# Designing a minibinder for an arginine repressor

The target is an arginine repressor from Planctomycetota.

Target sequence: MAAKEDRQAAIRRLVAEGTVATQAQMRKALKARGMAVDQSTLSRDFIELGIRKVAGKYIVDAVVAPPVGDVDLSALVVRWTTCGPHQIVMHTTIGQAQGVSIAIDQKAEPAIVATLAGDDTILVLTKSRRSQAVVLRRLAQWFGDKHEA

Starting binder sequence: SYEEIAENLLEALRSMSKDKEELKKEAKIRKKFIRSLDRSIRRSGDGDPEGRKEKMKLLGIAMKVKNELVERIAQ

Here is the predicted structure of the unmutated complex.
């Protein structure tokens, strides 16, 4: 079990509790848990975890937050449409395209050539109109019917 | 692979009608995806150099395909 993973889990928990408002307080809280870190390591952890300070509080910024395992991904998918016979354009909430794309890839659907994820937009590539029709049905099964013409 | 991605996107262009309205719709989608990808690159920063390298390669492919599409519209 990697010490970085344990430390970052503790940081996420402390942010969720709302008991820490500065990096100095975070370092003290981590030290009390046996996870002493220098300020540069903590700053990198904050960047990797997507933590920002808003109105004096630390929050996890959904734009940069890593994907979470058991989240209902249908809530993150806004809509999709086709553009020609080789592409489906999916829109997600801001910052969630990569996580949704990973979930799609994990389905291992043979009709999908590839998924290409930006920040809030996914291109789902298919070889043919027939493959596109298969993928459209799969997306509705996985995320609910959000197809817009 | 990036070669498969590029070929799939170029084949999509070959299959498109010469209708300028369809070409303009495709160009809008390409521009939107390029902006979305560029935001993803900027937000990731220095924390994932391998991921950034992959996204930069993809951006290059998307730009080349968009440029070909813009040229077809100008014809």
């Amino acid at each position: 079990m990697a010490a970085k993973e344990d430390r970052q889990a503790a940081i996420r928990r402390l942010v969720a509790e709302g008991t820490v408002a500065t990096q100095a307080q975070m370092r003290k809280a981590l030290k009390a848990r046996g996870m002493a870190v220098d300020q540069s390591t903590l700053s990198r952890d904050f960047i990797e975890l997507g933590i920002r300070k808003v109105a004096g509080k630390y929050i996890v910024d959904a734009v940069v937050a890593p994907p979470v395992g058991d989240v209902d991904l249908s809530a993150l998918v806004v809509r999709w449409t086709t553009c020609g016979p080789h592409q489906i354009v999916m829109h997600t909430t801001i910052g969630q395209a990569q996580g949704v794309s990973i979930a799609i890839d994990q389905k291992a659907e043979p009709a999908i050539v590839a998924t290409l994820a930006g920040d809030d937009t996914i291109l789902v590539l298919t070889k043919s109109r027939r493959s596109q029709a298969v993928v459209l049905r799969r997306l509705a099964q996985w995320f609910g019917d959000k197809h817009e013409a | 692979s990036y070669e498969e991605i590029a070929e799939n996107l170029l084949e999509a262009l070959r299959s498109m009608s010469k209708d300028k309205e369809e070409l303009k719709k495709e160009a809008k989608i390409r521009k939107k995806f390029i902006r979305s990808l560029d935001r993803s690159i900027r937000r990731s920063g220095d924390g994932d150099p391998e991921g950034r390298k992959e996204k930069m390669k993809l951006l290059g492919i998307a730009m080349k395909v968009k440029n070909e599409l813009v040229e077809r519209i100008a014809q």

All structures and binding effects here are computed, not measured.

## The edges of the interface

With G51E introduced, the predicted affinity of the binder for the target rises. In binder helix 3, glycine makes no lasting contact, while glutamate just grazes target Q98. Elsewhere, binder E26 gains a hydrogen bond to target H86, though binder N8 and R43 lose some packing. Glutamate suits a helix better than glycine, so the benefit may be indirect. This mutant becomes the running best.

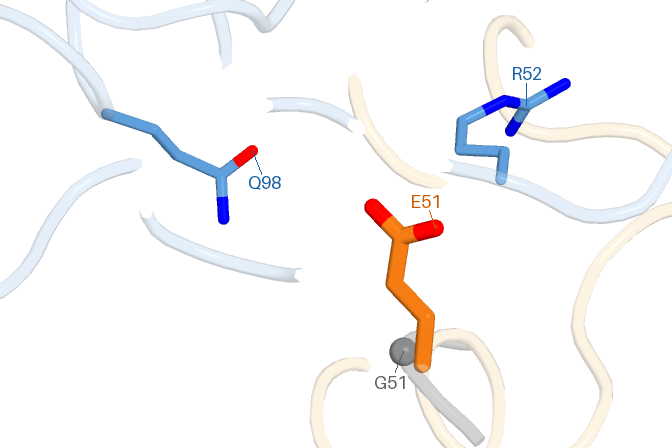
G51E near target R52 and Q98, with the old binder laid onto the new pose (old side chain gray, new one orange, target residues blue). The close-ups each come from a single predicted structure, whose polar contacts are dashed; the text goes by what most predictions agree on, which may be fewer bonds.

For I5V/K25R/E26S, predicted binding suffers badly. In helix 1, valine keeps target L116 but loses A114. In helix 2, arginine finds hydrogen bonds to target T81 and the T82 backbone, while serine gives up glutamate's bonds to target H86 and Q87. The losses plausibly outweigh the gains, though no single replacement can be blamed.

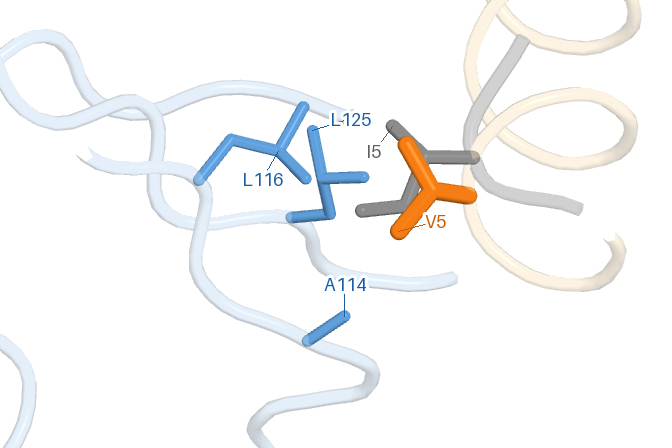
I5V beside target A114, L116 and L125.

The E26F/D48W/E51N mutant is expected to bind far less tightly than the running best. No reliable bound arrangement emerges. Binder D48, in a loop, and E51 had little or no contact to lose, so suspicion falls on phenylalanine, which cannot reproduce the side-chain hydrogen bonds of E26.

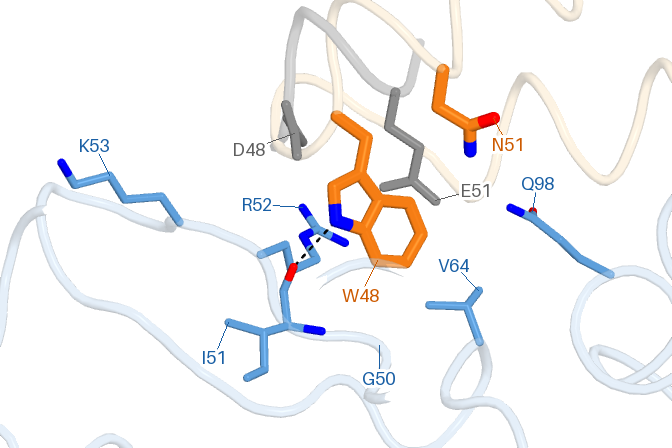
D48W and E51N with target G50, I51, R52, K53, V64 and Q98.

## Helix 2 and the target's acidic loop

Looking at R43K, the computed verdict is strongly unfavorable. Lysine preserves this helix 2 position's salt bridge to target D119, yet the binder shifts: its L9 leaves target L125, and its E26 trades hydrogen bonds with target H86 and Q87 for the G84 backbone. Charge alone seems insufficient, and arginine's longer reach may help set the orientation.

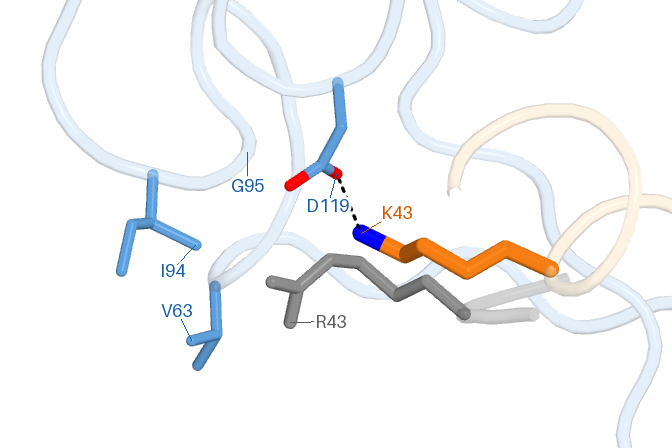
R43K with target V63, I94, G95 and D119.

With E4A/S40Y in place, modelled affinity holds steady. Neither side chain at binder position 4 in helix 1 engages the target consistently. In helix 2, tyrosine rests on target G118 and D119 as serine did, and also reaches Q98. There appears to be room for a ring, but the pair brings no net benefit and is not kept.

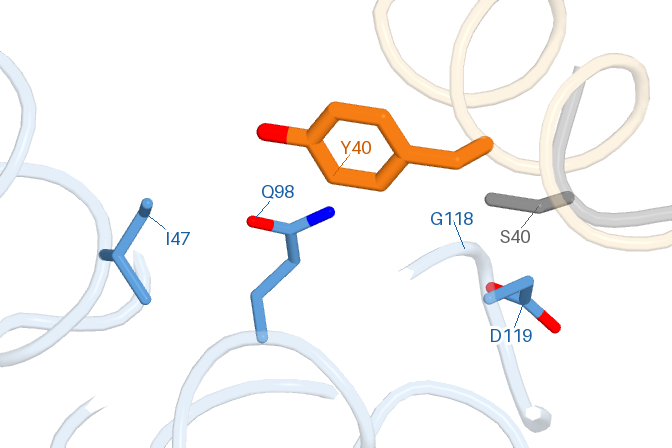
S40Y among target I47, Q98, G118 and D119.

As for I29L/S36A, predicted binding deteriorates sharply. The binder can no longer be placed with confidence. Binder I29 lay against target C83 and V89, while S36 formed hydrogen bonds with the target backbone from D119 to T121 and with the D120 side chain. Removing that hydroxyl is a likely cause, although leucine's different branching may contribute.

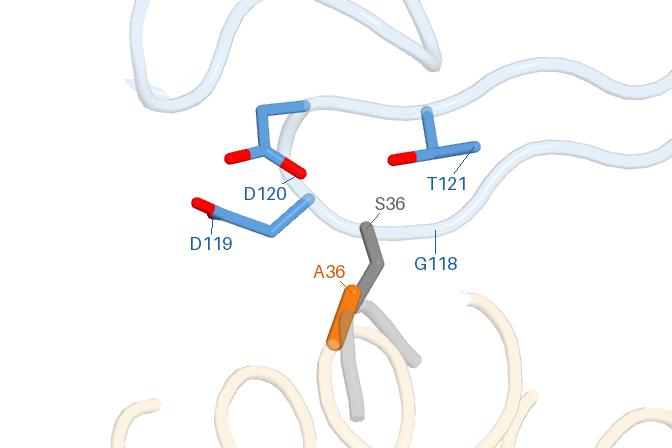
S36A, laid onto the earlier design's pose, with target G118, D119, D120 and T121.

## The target's sheet and its rim

The E26L mutant is predicted to hold the target much more loosely than the running best. Its docking is uncertain. Leucine could in principle cover target C83 as glutamate does, but it has no carboxylate to offer target H86 and Q87. This lone replacement suggests that hydrophobic bulk cannot substitute for an acidic group here.

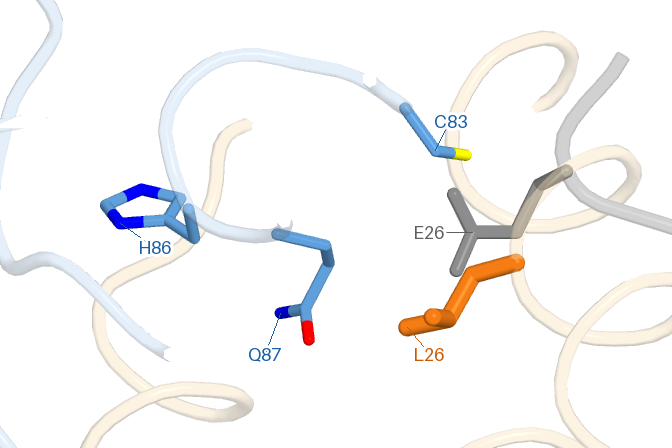
E26L beside target C83, H86 and Q87.

Turning to I5T/E26V/E51D, the predicted verdict is heavily unfavorable. Again no dependable complex appears. Threonine brings polarity where isoleucine covered target A114 and L116, aspartate shortens a marginal side chain, and valine removes the acid at binder position 26. That last loss fits the E26L result, but is not isolated here.

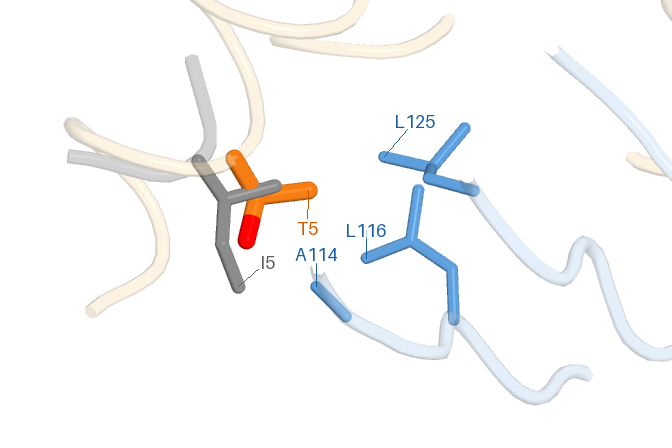
I5T with target A114, L116 and L125.

With F33M introduced, computed affinity falls steeply. From the middle of helix 2, methionine touches the same target residues as phenylalanine: L116, A117, T121 and L123. The only lost interaction is the bond from binder E26 to target H86, so contacts explain little. A rigid, flat ring probably fills this largely hydrophobic patch better than a flexible chain.

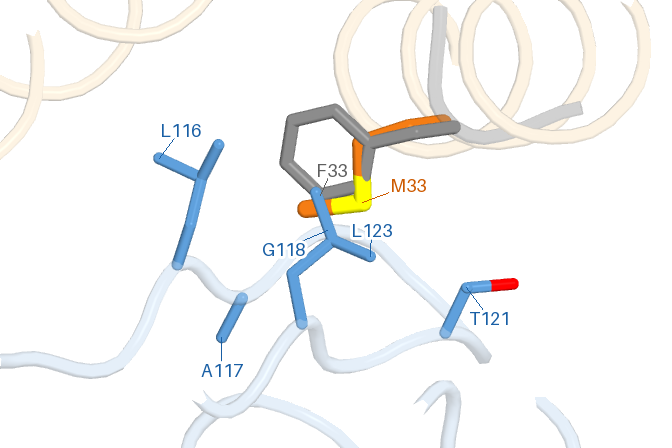
F33M against target L116, A117, G118, T121 and L123.

In the case of K25R/R30W/K32E, predicted binding improves. All three lie in helix 2. Tryptophan exchanges arginine's hydrogen bond to target Q87 for packing against target L116 and L123, plausibly enlarging the hydrophobic core of the interface. R25 only brushes target C83, E32 abandons lysine's contact with target H91, and binder D48 gains a hydrogen bond to target Q23. The credit belongs to the group, which joins G51E in the running best.

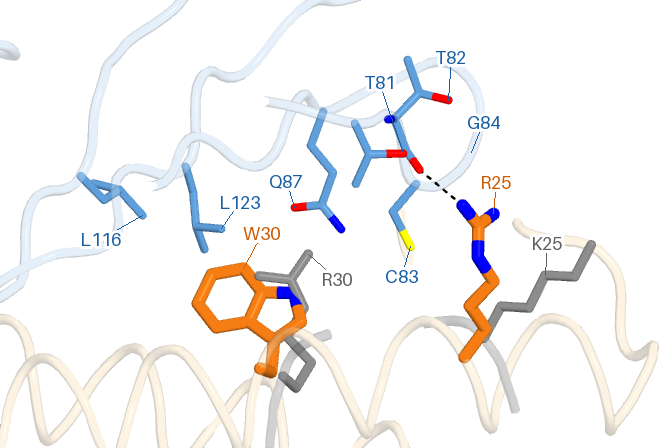
R30W and K25R with target T81, T82, C83, G84, Q87, L116 and L123.

The L10E/S44N/E71R mutant is modelled to bind more tightly than the running best. These positions, one in each helix, have no stable target contact before or after. Binder N8 and A12 do settle against target V113 and H86, respectively, but the contacts do not reveal why. All three replacements are carried forward.

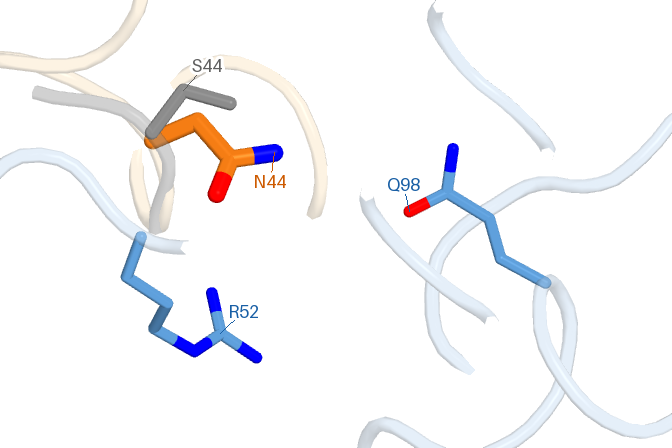
S44N with target R52 and Q98.

For I5F/R39Y, the computed verdict is very unfavorable. Phenylalanine adds target L125 to the A114 and L116 contacts, but binder L9 loses L125 and binder A12 loses target H86, perhaps through crowding along helix 1. Tyrosine stays against target D119 but forfeits arginine's salt bridge to D120. Either replacement could be responsible.

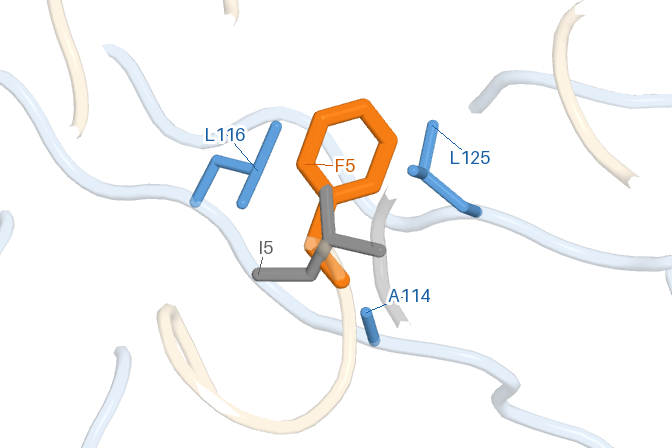
I5F beside target A114, L116 and L125.

## The binder's loops and the hydrophobic center

With D48L/E51I/E54L introduced, predicted affinity falls. Leucine in the binder loop contacts target F46 instead of Q23. In helix 3, isoleucine meets target I47 where glutamate skimmed target S43 and Q98, and position 54 stays out of contact. Contacts also rearrange around binder N8, A12, R25 and E26. The new hydrophobic packing apparently does not repay the removal of these acids.

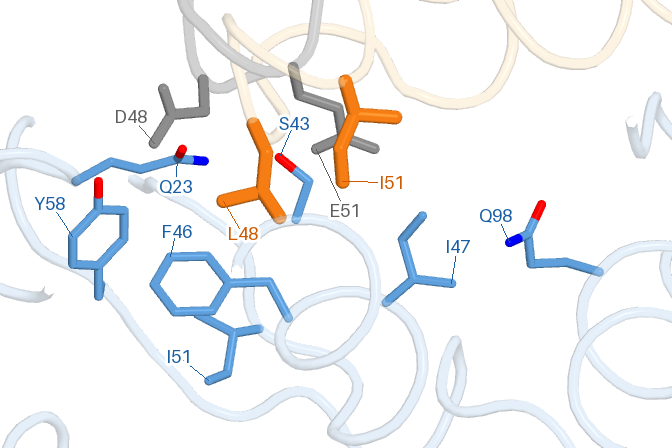
D48L and E51I with target Q23, S43, F46, I47, I51, Y58 and Q98.

On the matter of F33L, modelled binding suffers severely. Leucine retains target T121 and L123 but no longer reaches L116 and A117. The binder moves, with its I5 leaving target L116 and its L9 leaving target L125. Together with F33M, this suggests that the site needs the ring's size and shape as well as its hydrophobicity.

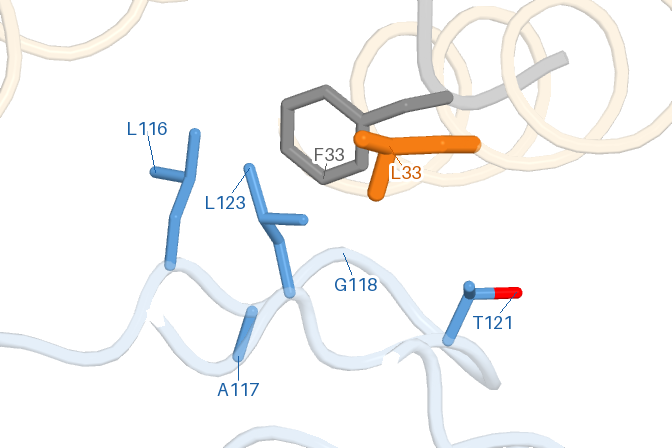
F33L with target L116, A117, G118, T121 and L123.

The S15T/L37F mutant is expected to form a tighter complex than the running best. In the loop after helix 1, threonine meets target P85, which serine did not, perhaps thanks to its extra methyl. In helix 2, leucine's packing on target G118 gives way to light phenylalanine contact across L116, A117 and G118. Binder N8 also gains hydrogen bonds to target Q87, and binder E4 reaches target V113. The contributions cannot be separated, and both replacements are kept.

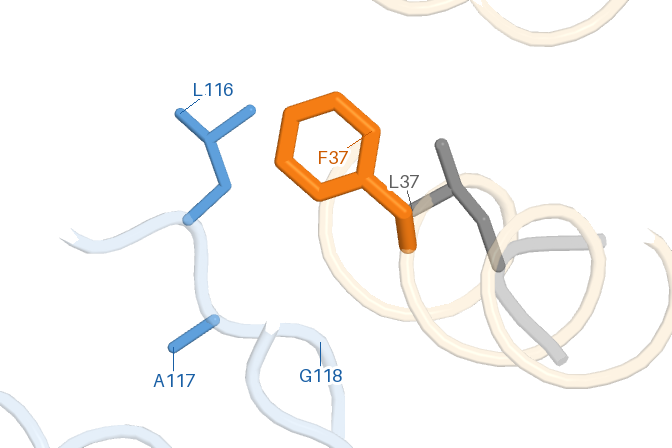
L37F beside target L116, A117 and G118.

Looking at L9F/F37P/N44V, the predicted verdict is strongly negative. No trustworthy placement is found. Proline lacks a backbone NH and may distort helix 2 right beside binder S36. Phenylalanine may also crowd the spot where binder L9 met target L116, whereas N44 had no regular contact to lose.

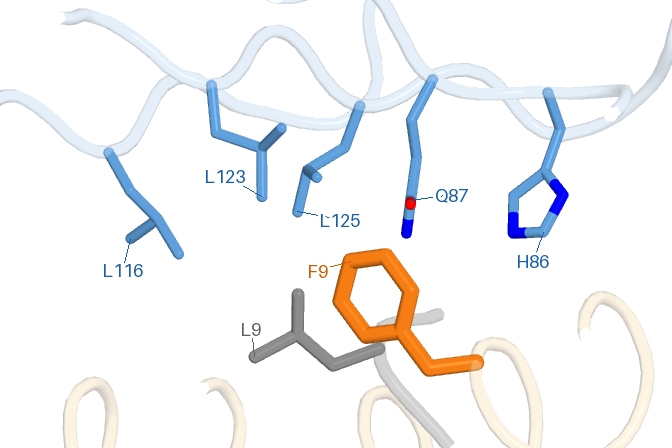
L9F, laid onto the earlier design's pose, with target H86, Q87, L116, L123 and L125.

With E26D/L58Y in place, computed affinity is essentially unchanged. By now binder E26 lies on target C83 and bonds to the G84 backbone, and the shorter aspartate only grazes both. In helix 3, tyrosine sits more fully on target L116 than leucine did, and binder F37 also closes onto it. Either the effects offset each other or keeping the charge is enough. The running best stays as it is.

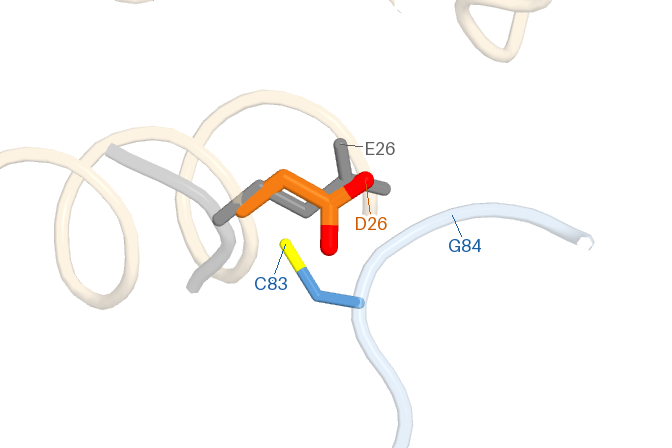
E26D beside target C83 and G84.

As for S36Y/F37L, predicted binding worsens greatly. The complex has no well-defined arrangement. Tyrosine has a hydroxyl, but probably holds it too far out to reproduce serine's bonds with target D119, D120 and T121. Leucine at binder position 37 was compatible with earlier complexes, making S36Y the likelier cause.

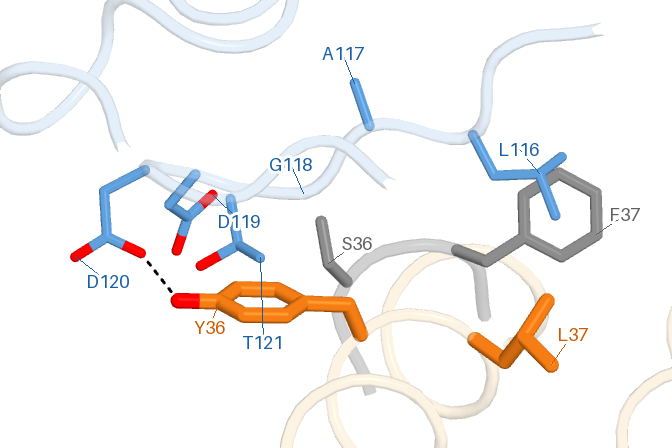
S36Y and F37L with target L116, A117, G118, D119, D120 and T121.

## The whole interface

The best design overall is the mutant that adds S15T/L37F. It carries L10E/S15T/K25R/R30W/K32E/L37F/S44N/G51E/E71R and is predicted to bind far better than the start, with a confidently modelled interface.

Final binder sequence: SYEEIAENLEEALRTMSKDKEELKREAKIWKEFIRSFDRSIRRNGDGDPEERKEKMKLLGIAMKVKNELVRRIAQ

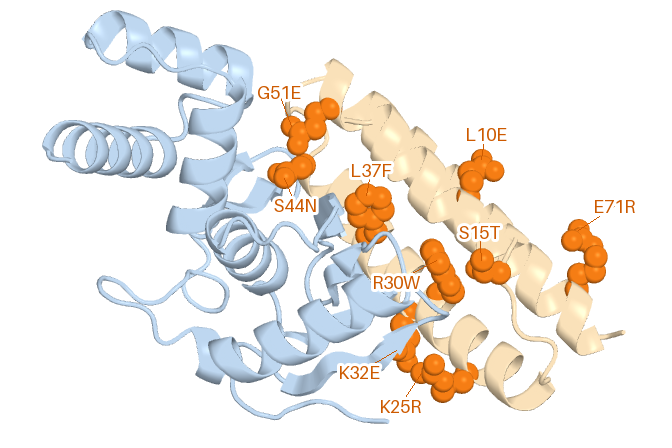
The final complex, with the target pale blue, the binder pale orange and side chains that differ from the start as orange spheres.

The predictions favor a hydrophobic center over target L116, L123 and their neighbors. Binder F33 has the clearest support, flanked by aliphatic I5, L9 and I29. Aromatic W30 and F37, and T15 against target P85, are favored only as members of groups.

Around that center, the predictions favor a small hydroxyl at binder position 36 for the target's acidic loop, and an acid at 26 near target C83 and G84. They also favor arginine at 43 and probably at 39, although only R39 keeps a salt bridge in the final complex. Polar side chains complete the rim: binder N8 bonds to target Q87, binder R25 to target T81, and binder D46 pairs with target K53.

The changes to avoid, by these predictions, are removing the ring at binder position 33 or the acid at 26, resizing S36, putting proline within helix 2, and making the acidic stretch from 48 to 54 hydrophobic.